The target is the bacterial large ribosomal subunit protein uL23: MKLSHPYHVIKVPILSEESTIQTESKNKYTFKVDTRANKKQIREAIEQLFKDVTVVSVNTMNYKGKRSGSRGIGRPGRRADWKKAIITLQQGDTIDLI

The starting design is an 84-residue minibinder: PSEAEIKLAILEKLVERAERMGHKDAREKLELVRKIAKKGGKKAERVMLMAYFYFNGLISGDIIPEKVIRKLERKLMRLVKEAQ

Predicted structure:
Amino acid sequence: MKLSHPYHVIKVPILSEESTIQTESKNKYTFKVDTRANKKQIREAIEQLFKDVTVVSVNTMNYKGKRSGSRGIGRPGRRADWKKAIITLQQGDTIDLI
Amino acid sequence: PSEAEIKLAILEKLVERAERMGHKDAREKLELVRKIAKKGGKKAERVMLMAYFYFNGLISGDIIPEKVIRKLERKLMRLVKEAQ
């Protein structure tokens, strides 16, 4: 059940001024995704979550988690690394997030 | 288990995590989602997906700005209201 179900691949949309502009002008949608997911798995998950859309491209970016400000007893903490995916849909296809 | 049961189990795990992080009202929202999921259909699917995004937003608060989490919450509650 790890990365075969789309609920394990696509985590949450990243809604910012920049990503909103990309959606409206370039048909691009941005998500936080599982760090283990590759572009093929991300494409398949999007197409399963949002029927009747075709993914033209997937671009991924990896981000390091920030170091915790405090180092308590035991191991120092670091926030988890995370992955961003920018999804481009076929012209005419849309995802209704809002 | 059915596809809906799989999705609800995933939501349950997210809510357990969100509760431990201090998001105590997440459980109440999940119970609304469960009621709607029993009805099935496209509206139930959208409600479950939006809940999934919202609960993940709560867990990812170090990445997802508070205003985005509030936007997800408002959309979830609108969809819940429409599905009731």

The site runs from the target's His5, Tyr7 and His8 through Ile10 and Lys11 into a nonpolar stretch, Val12 to Leu15. Target Leu49, Phe50, Trp82, Leu97 and Ile98 add hydrophobic surface, while Lys32, Arg79 and Asp96 supply charges. The binder meets the Tyr7 region with helix 1, lays helix 3 across the middle of the site, and covers the rest with a loop and helix 4.

Nothing here has been tested at the bench, and all structures and effects on binding are computed. Each step mutates the template, meaning the best design so far, and is judged against it.

Step 1 is p.Asp62Leu, and its predicted effect on binding is neutral. In the binder's loop, leucine rests against target Arg79 much as aspartate does. Elsewhere, binder Lys75 gains a salt bridge to target Asp96, while binder Ser60 loses its hydrogen bond to target Lys32. These shifts may offset each other, and the template stays as it is.

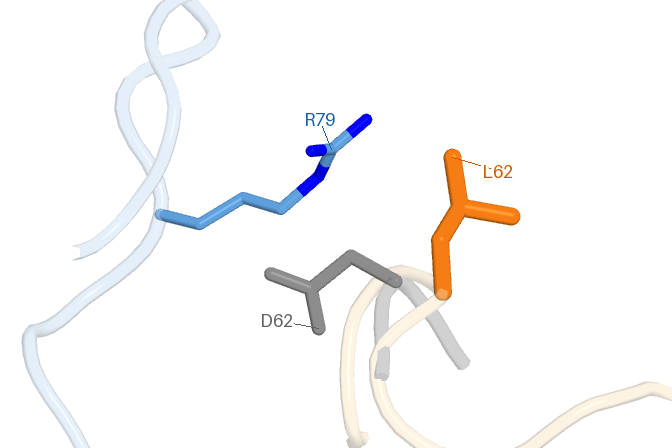
The p.Asp62Leu mutation beside target Arg79, with the old side chain in gray, the new one in orange and the target in blue. The close-ups each come from a single predicted structure, whose polar contacts are dashed; the text counts only contacts that most of the models share.

Step 2, p.Ile10Met/p.Leu72Phe, is a keeper, predicted to bind better. On helix 1, methionine retains isoleucine's contacts with target Tyr7 and His8 and also reaches His5. On helix 4, leucine only grazes target Val12 and Pro13, whereas phenylalanine lies against both, along with Leu15 and Ile98. Binder Tyr52 loses its hold on target Ile10. Covering more nonpolar surface with an aromatic ring is a plausible source of the gain, although the mutations arrive together and neither can claim it. Both enter the template.

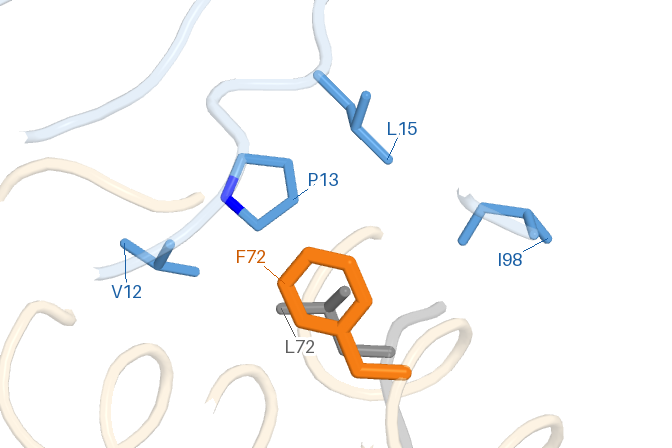
The p.Leu72Phe mutation with target Val12, Pro13, Leu15 and Ile98.

In step 3, p.Glu3Tyr/p.Leu49Ile is modelled as a strongly affinity-reducing change. Tyrosine on helix 1 touches target His5 but lacks glutamate's hydrogen bond to it. On helix 3, binder Leu49 nestles against target Tyr7 and Phe50, and its backbone hydrogen-bonds to Tyr7. Isoleucine gives all this up and contacts the target's own Leu49 instead. Branching next to the backbone may make it a poor fit here, though either mutation could be responsible.

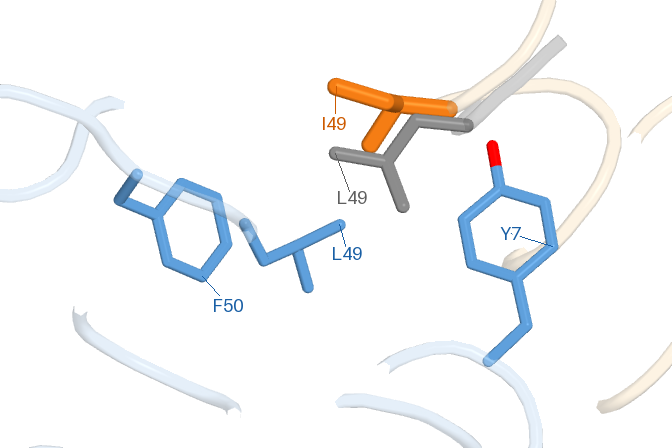
The binder's p.Leu49Ile mutation with target Tyr7, Leu49 and Phe50.

Introducing p.Met10Trp/p.Ser60Trp in step 4 is expected to lower binding sharply. Binder Trp10 keeps target Tyr7 and His8 but loses His5, and in the loop Trp60 merely leans on target Lys32, where serine makes a hydrogen bond. Binder Leu49 also loses both its packing and its backbone bond with target Tyr7. This suggests that one or both bulky rings disturb the seating of helix 3.

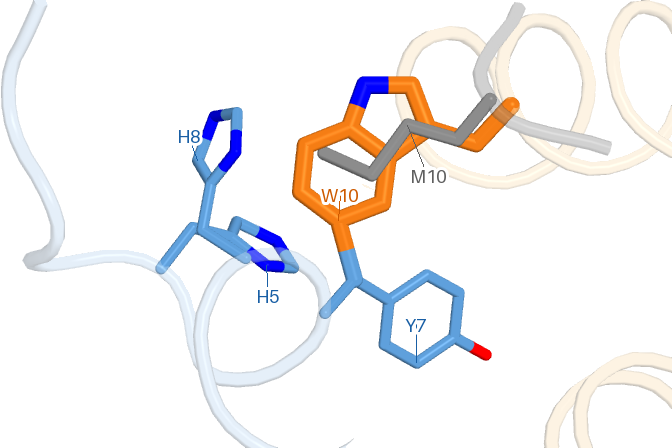
The p.Met10Trp mutation with target His5, Tyr7 and His8.

Step 5 makes p.Lys7Gln, predicted to give a poorer binder than the template. Lysine on helix 1 lies along target His5 and Tyr7, while the shorter, uncharged glutamine touches only Tyr7. Binder Tyr52 regains its bond to the backbone of target Ile10, but that does not compensate. The cost may come from reduced reach or from the missing positive charge.

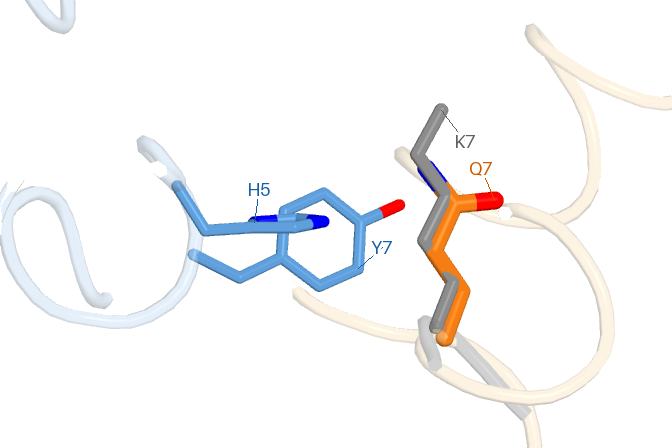
The p.Lys7Gln mutation with target His5 and Tyr7.

In step 6, the computed effect of p.Tyr52His on binding is favorable. Tyrosine on helix 3 contacts target Tyr7 and Lys11 and hydrogen-bonds to the backbone of Tyr7. Histidine stays against Tyr7 and bonds to the backbones of both target Tyr7 and Ile10, although it and binder Phe53 no longer pack against Lys11. A compact ring with two nitrogens seems better matched to this exposed piece of main chain. His52 joins the template.

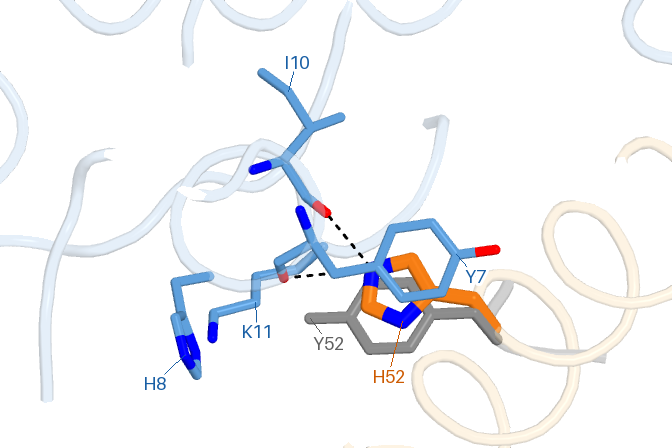
The p.Tyr52His mutation with target Tyr7, His8, Ile10 and Lys11.

Step 7, p.Ile6Glu/p.Leu32Ile, brings no predicted gain or loss. Binder position 6 on helix 1 only brushes target His5 with either side chain, and position 32 on helix 2 has no lasting contact with the target. Binder Asp62 picks up some packing against target Arg79. Both mutations are probably too peripheral to matter, and neither is kept.

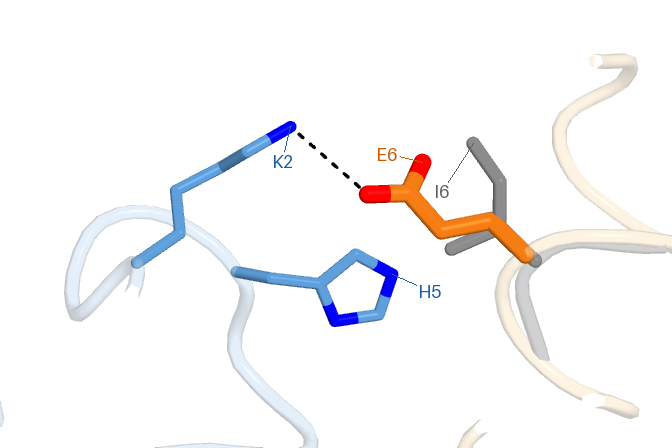
The p.Ile6Glu mutation with target Lys2 and His5.

In step 8, p.Ile6Glu/p.Lys7Arg is modelled as an affinity-neutral change. Arginine holds on to target Tyr7 and lets go of His5, while binder Glu6 now settles against His5. Glutamine at position 7 loses the same contact and fares worse, so either the retained charge matters or Glu6 makes up the difference. The template is unchanged.

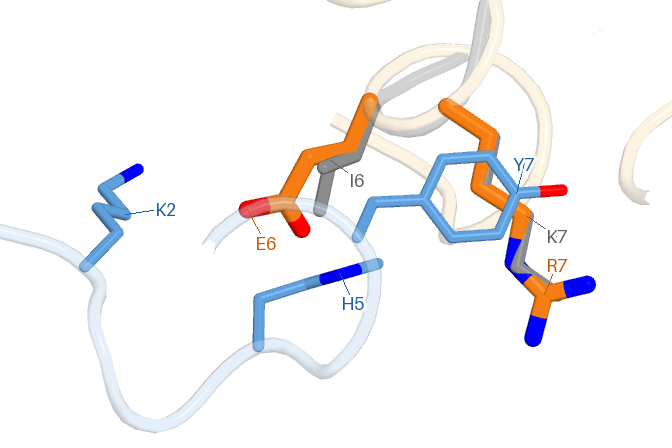
The p.Ile6Glu/p.Lys7Arg mutations with target Lys2, His5 and Tyr7.

Introducing p.Phe53Leu/p.Asp62Arg in step 9 is predicted to weaken binding greatly. In the template, Phe53 on helix 3 sits against target Val12, Pro13 and Phe50, and Asp62 forms a salt bridge with target Arg79. The variant cannot be placed reliably on the target, so its contacts are unknown. Leucine might underfill the hydrophobic patch, and arginine would bring like charges together, but this pair cannot distinguish those explanations.

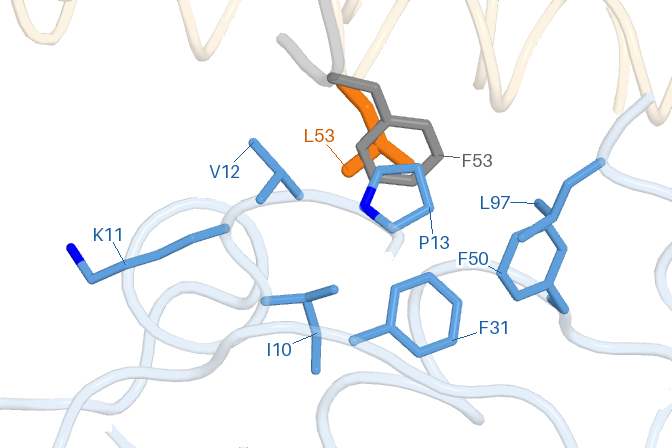
The p.Phe53Leu mutation among target residues including Val12, Pro13 and Phe50.

Step 10 takes p.Lys7Arg alone, and the prediction puts it on par with the template. Arginine again keeps target Tyr7 and loses His5, and binder Lys75 adds a hydrogen bond to the backbone of target Ile98. Since Glu6 is not needed as compensation, the lost His5 contact is an unlikely explanation for glutamine's result. A long, positively charged side chain appears to be what position 7 prefers. Lysine stays.

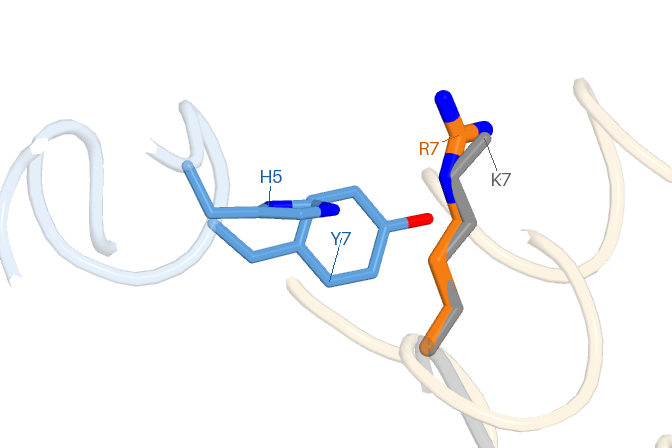
The p.Lys7Arg mutation with target His5 and Tyr7.

In step 11, the modelled effect of p.Ile6Glu on its own is neutral. Glutamate makes fuller contact with target His5 than isoleucine does, yet earns no place in the template. An added contact at the rim of an interface may be worth little, especially for a charged group that is already well served by water.

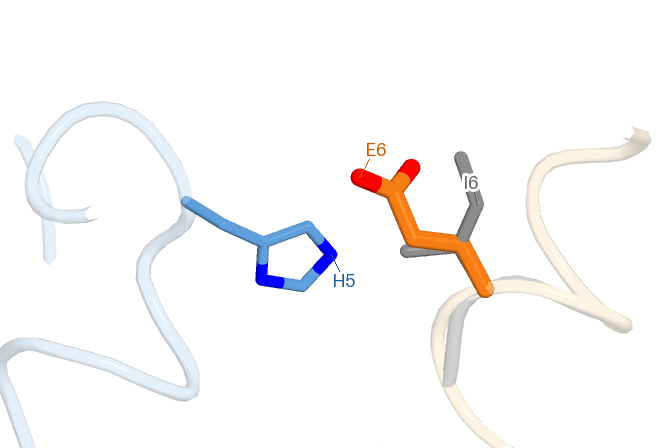
The p.Ile6Glu mutation beside target His5.

Step 12, p.Ile69Ala/p.Lys75Asp, is one to keep, with better computed binding. Both positions lie on helix 4. Residue 69 makes no stable contact with the target before or after. Lys75 forms a salt bridge with target Asp96, whereas aspartate only skims Leu97.

Around them, binder Arg46 and Leu49 gain packing against target Leu97, binder Lys71 and Phe72 leave target Ile98, and binder Asp62 goes from a salt bridge to simple contact with target Arg79. The target's C-terminal tail may be settling toward helix 3, but the contacts do not clearly explain the gain or assign it to either mutation. Both are carried forward.

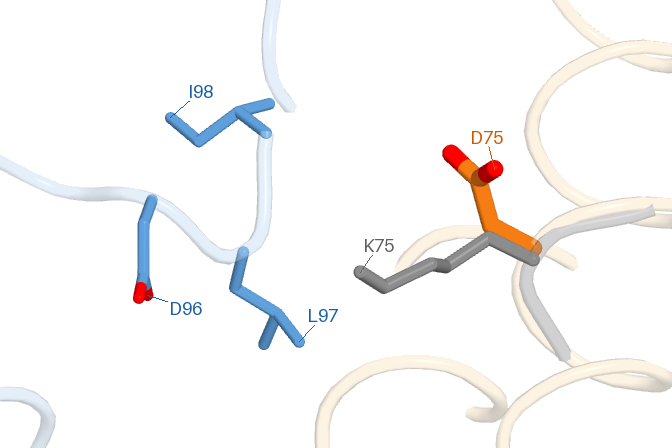
The p.Lys75Asp mutation with target Asp96, Leu97 and Ile98.

In step 13, p.Glu3Phe/p.Phe53Ser is predicted to be a severely affinity-reducing change, and no trustworthy bound arrangement emerges. Phenylalanine cannot reproduce the side-chain hydrogen bond from binder Glu3 to target His5, and a small polar serine is unlikely to cover target Val12 and Pro13 as Phe53 does. Removal of Phe53 is the feature shared with step 9, although here too it has a partner.

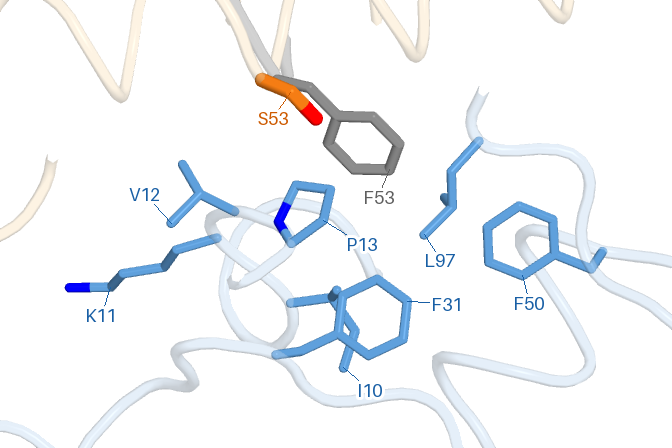
The p.Phe53Ser mutation among target residues including Val12, Pro13, Phe31 and Phe50.

Introducing p.Asp62Glu/p.Ile64Val in step 14 is expected to leave binding intact. In the binder's loop, the longer glutamate turns a simple contact with target Arg79 into a salt bridge, while the smaller valine keeps target Val12 but no longer reaches Ile14. A small gain may cancel a small loss, or both may be unimportant. Neither mutation is adopted.

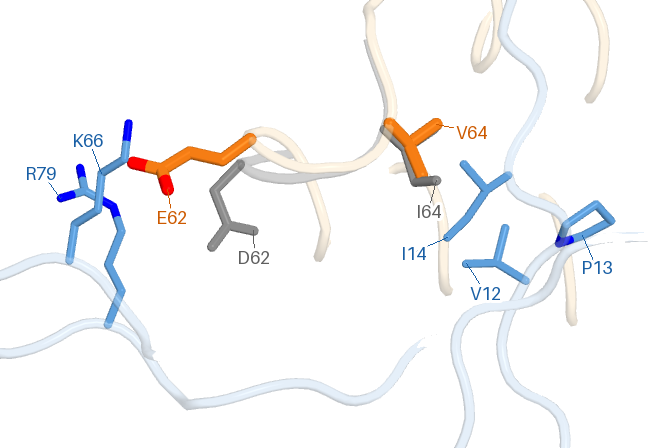
The p.Asp62Glu/p.Ile64Val mutations with target residues including Val12, Ile14 and Arg79.

Step 15, p.Ser60Asp/p.Val68Ile, is predicted to bind about as well as the template. Aspartate replaces serine's hydrogen bond to target Lys32 with packing and a salt bridge, and isoleucine on helix 4 touches target Leu15 just as valine does. Binder Asp62 also pairs with target Arg79, while binder Ile64 loses target Ile14. Surface salt bridges often barely repay the cost of displacing water, which may be why the template holds.

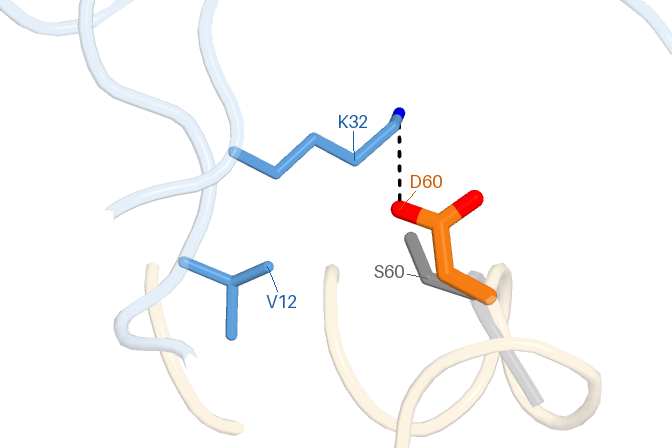
The p.Ser60Asp mutation with target Val12 and Lys32.

In step 16, the computed effect of p.Phe53Ala/p.Phe72Met on binding is highly detrimental. The template's phenylalanines converge on target Val12 and Pro13 from helices 3 and 4, with Phe72 also covering Leu15. Without them, the binder finds no dependable position on the target. Stripping both rings probably hollows out the hydrophobic center of the interface, though their separate shares are unknown.

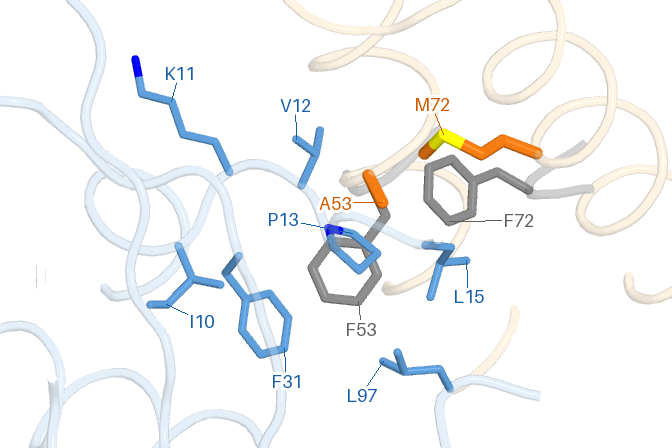
The p.Phe53Ala/p.Phe72Met mutations with target residues including Val12, Pro13 and Leu15.

Step 17, p.Glu3Asn/p.Arg46Trp, neither gains nor loses predicted affinity. Asparagine gives up the hydrogen bond to target His5 and scarcely reaches that residue. Tryptophan on helix 3 retains arginine's contact with target Leu97 but not its salt bridge to Asp96. Both polar links therefore look dispensable, which shifts suspicion in steps 3 and 13 toward binder positions 49 and 53, although an aromatic residue at position 3 could carry its own cost. The pair is set aside.

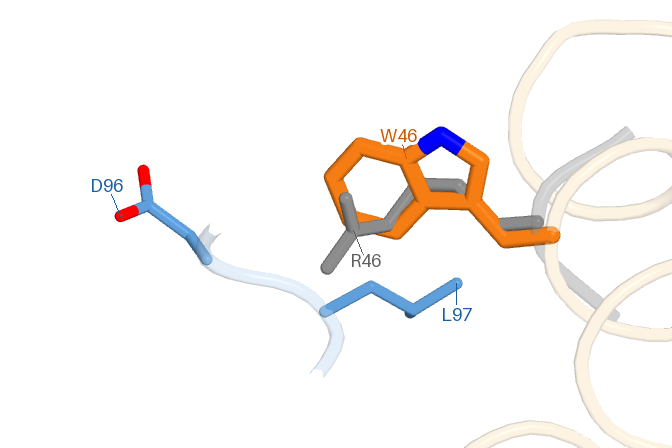
The p.Arg46Trp mutation with target Asp96 and Leu97.

In step 18, p.Met10Gln is modelled as affinity-neutral and is not retained. Glutamine keeps target Tyr7 and His8 but loses His5, which binder Ile6 now contacts, and binder Ile64 slips off target Ile14. Position 10 seems to accept a flexible side chain of about methionine's size even when it is polar. Losing His5 is thus unlikely to account for the large drop in step 4.

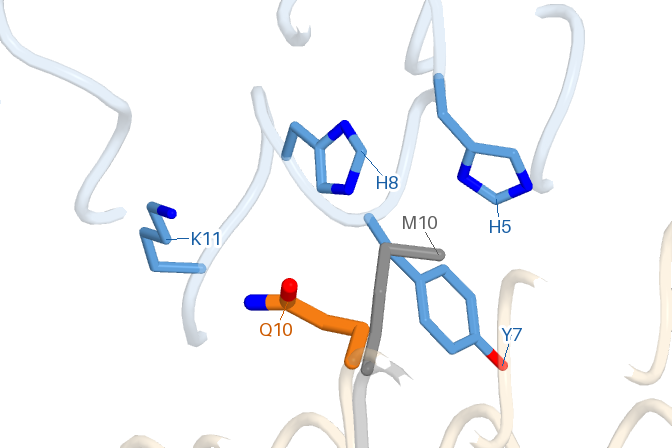
The p.Met10Gln mutation with target His5, Tyr7, His8 and Lys11.

Introducing p.Arg46Gln in step 19 is predicted to leave binding unchanged. Glutamine preserves the packing against target Leu97 and drops the salt bridge to Asp96. This agrees with the tryptophan variant and suggests that the charge pair contributes little. The template keeps arginine.

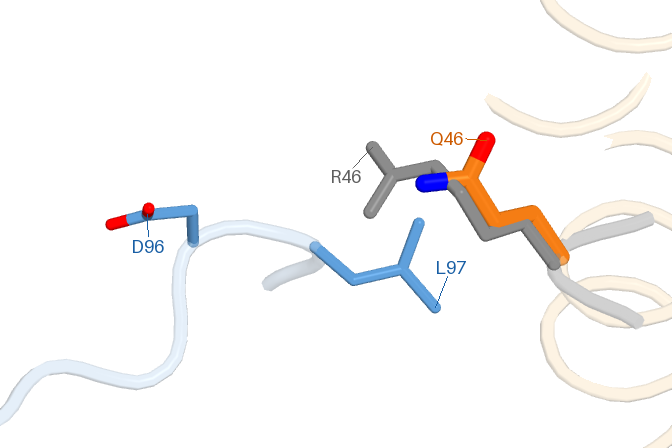
The p.Arg46Gln mutation with target Asp96 and Leu97.

The best design overall is the template from step 12, which carries p.Ile10Met/p.Tyr52His/p.Ile69Ala/p.Leu72Phe/p.Lys75Asp. It is predicted to bind far better than the starting design, and its interface is modelled with confidence.

Its sequence is: PSEAEIKLAMLEKLVERAERMGHKDAREKLELVRKIAKKGGKKAERVMLMAHFYFNGLISGDIIPEKVARKFERDLMRLVKEAQ

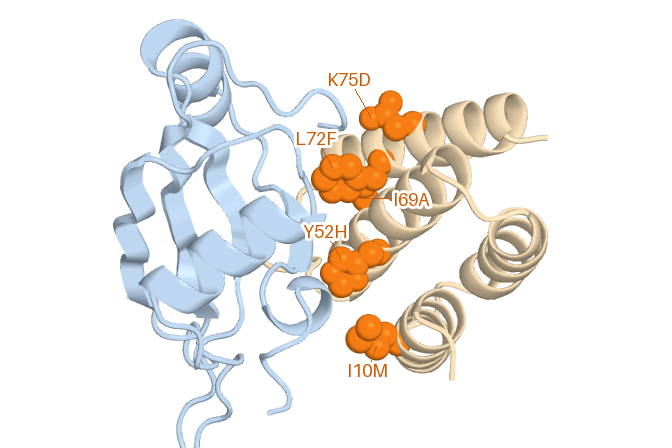
The whole final complex, with the target in pale blue, the binder in pale orange and the side chains that differ from the start as orange spheres.

Against this target, the predictions favor a binder that covers target Val12, Pro13 and Leu15 with large hydrophobic rings, here Phe53 and Phe72. Around target Tyr7, they favor leucine at binder position 49, a long cationic side chain at 7, and a flexible, medium-sized one such as methionine or glutamine at 10. The clearest single gain is histidine at 52, which hydrogen-bonds to the target's backbone. Binder Asn56, bonded to the backbone of target Lys11, and Ile63, against target Lys32 and Trp82, also belong to the interface, but alternatives there remain untested.

The rim is more forgiving. Binder positions 6, 46, 60 and 62 each accept some substitutions, and extra salt bridges to target Lys32 or Arg79 bring no evident predicted benefit. Alanine at 69 and aspartate at 75 are favored as a pair, for uncertain reasons. The predictions argue against glutamine at 7 and, on the evidence of paired mutations, against isoleucine at 49, tryptophans at 10 and 60, and above all a smaller side chain in place of Phe53.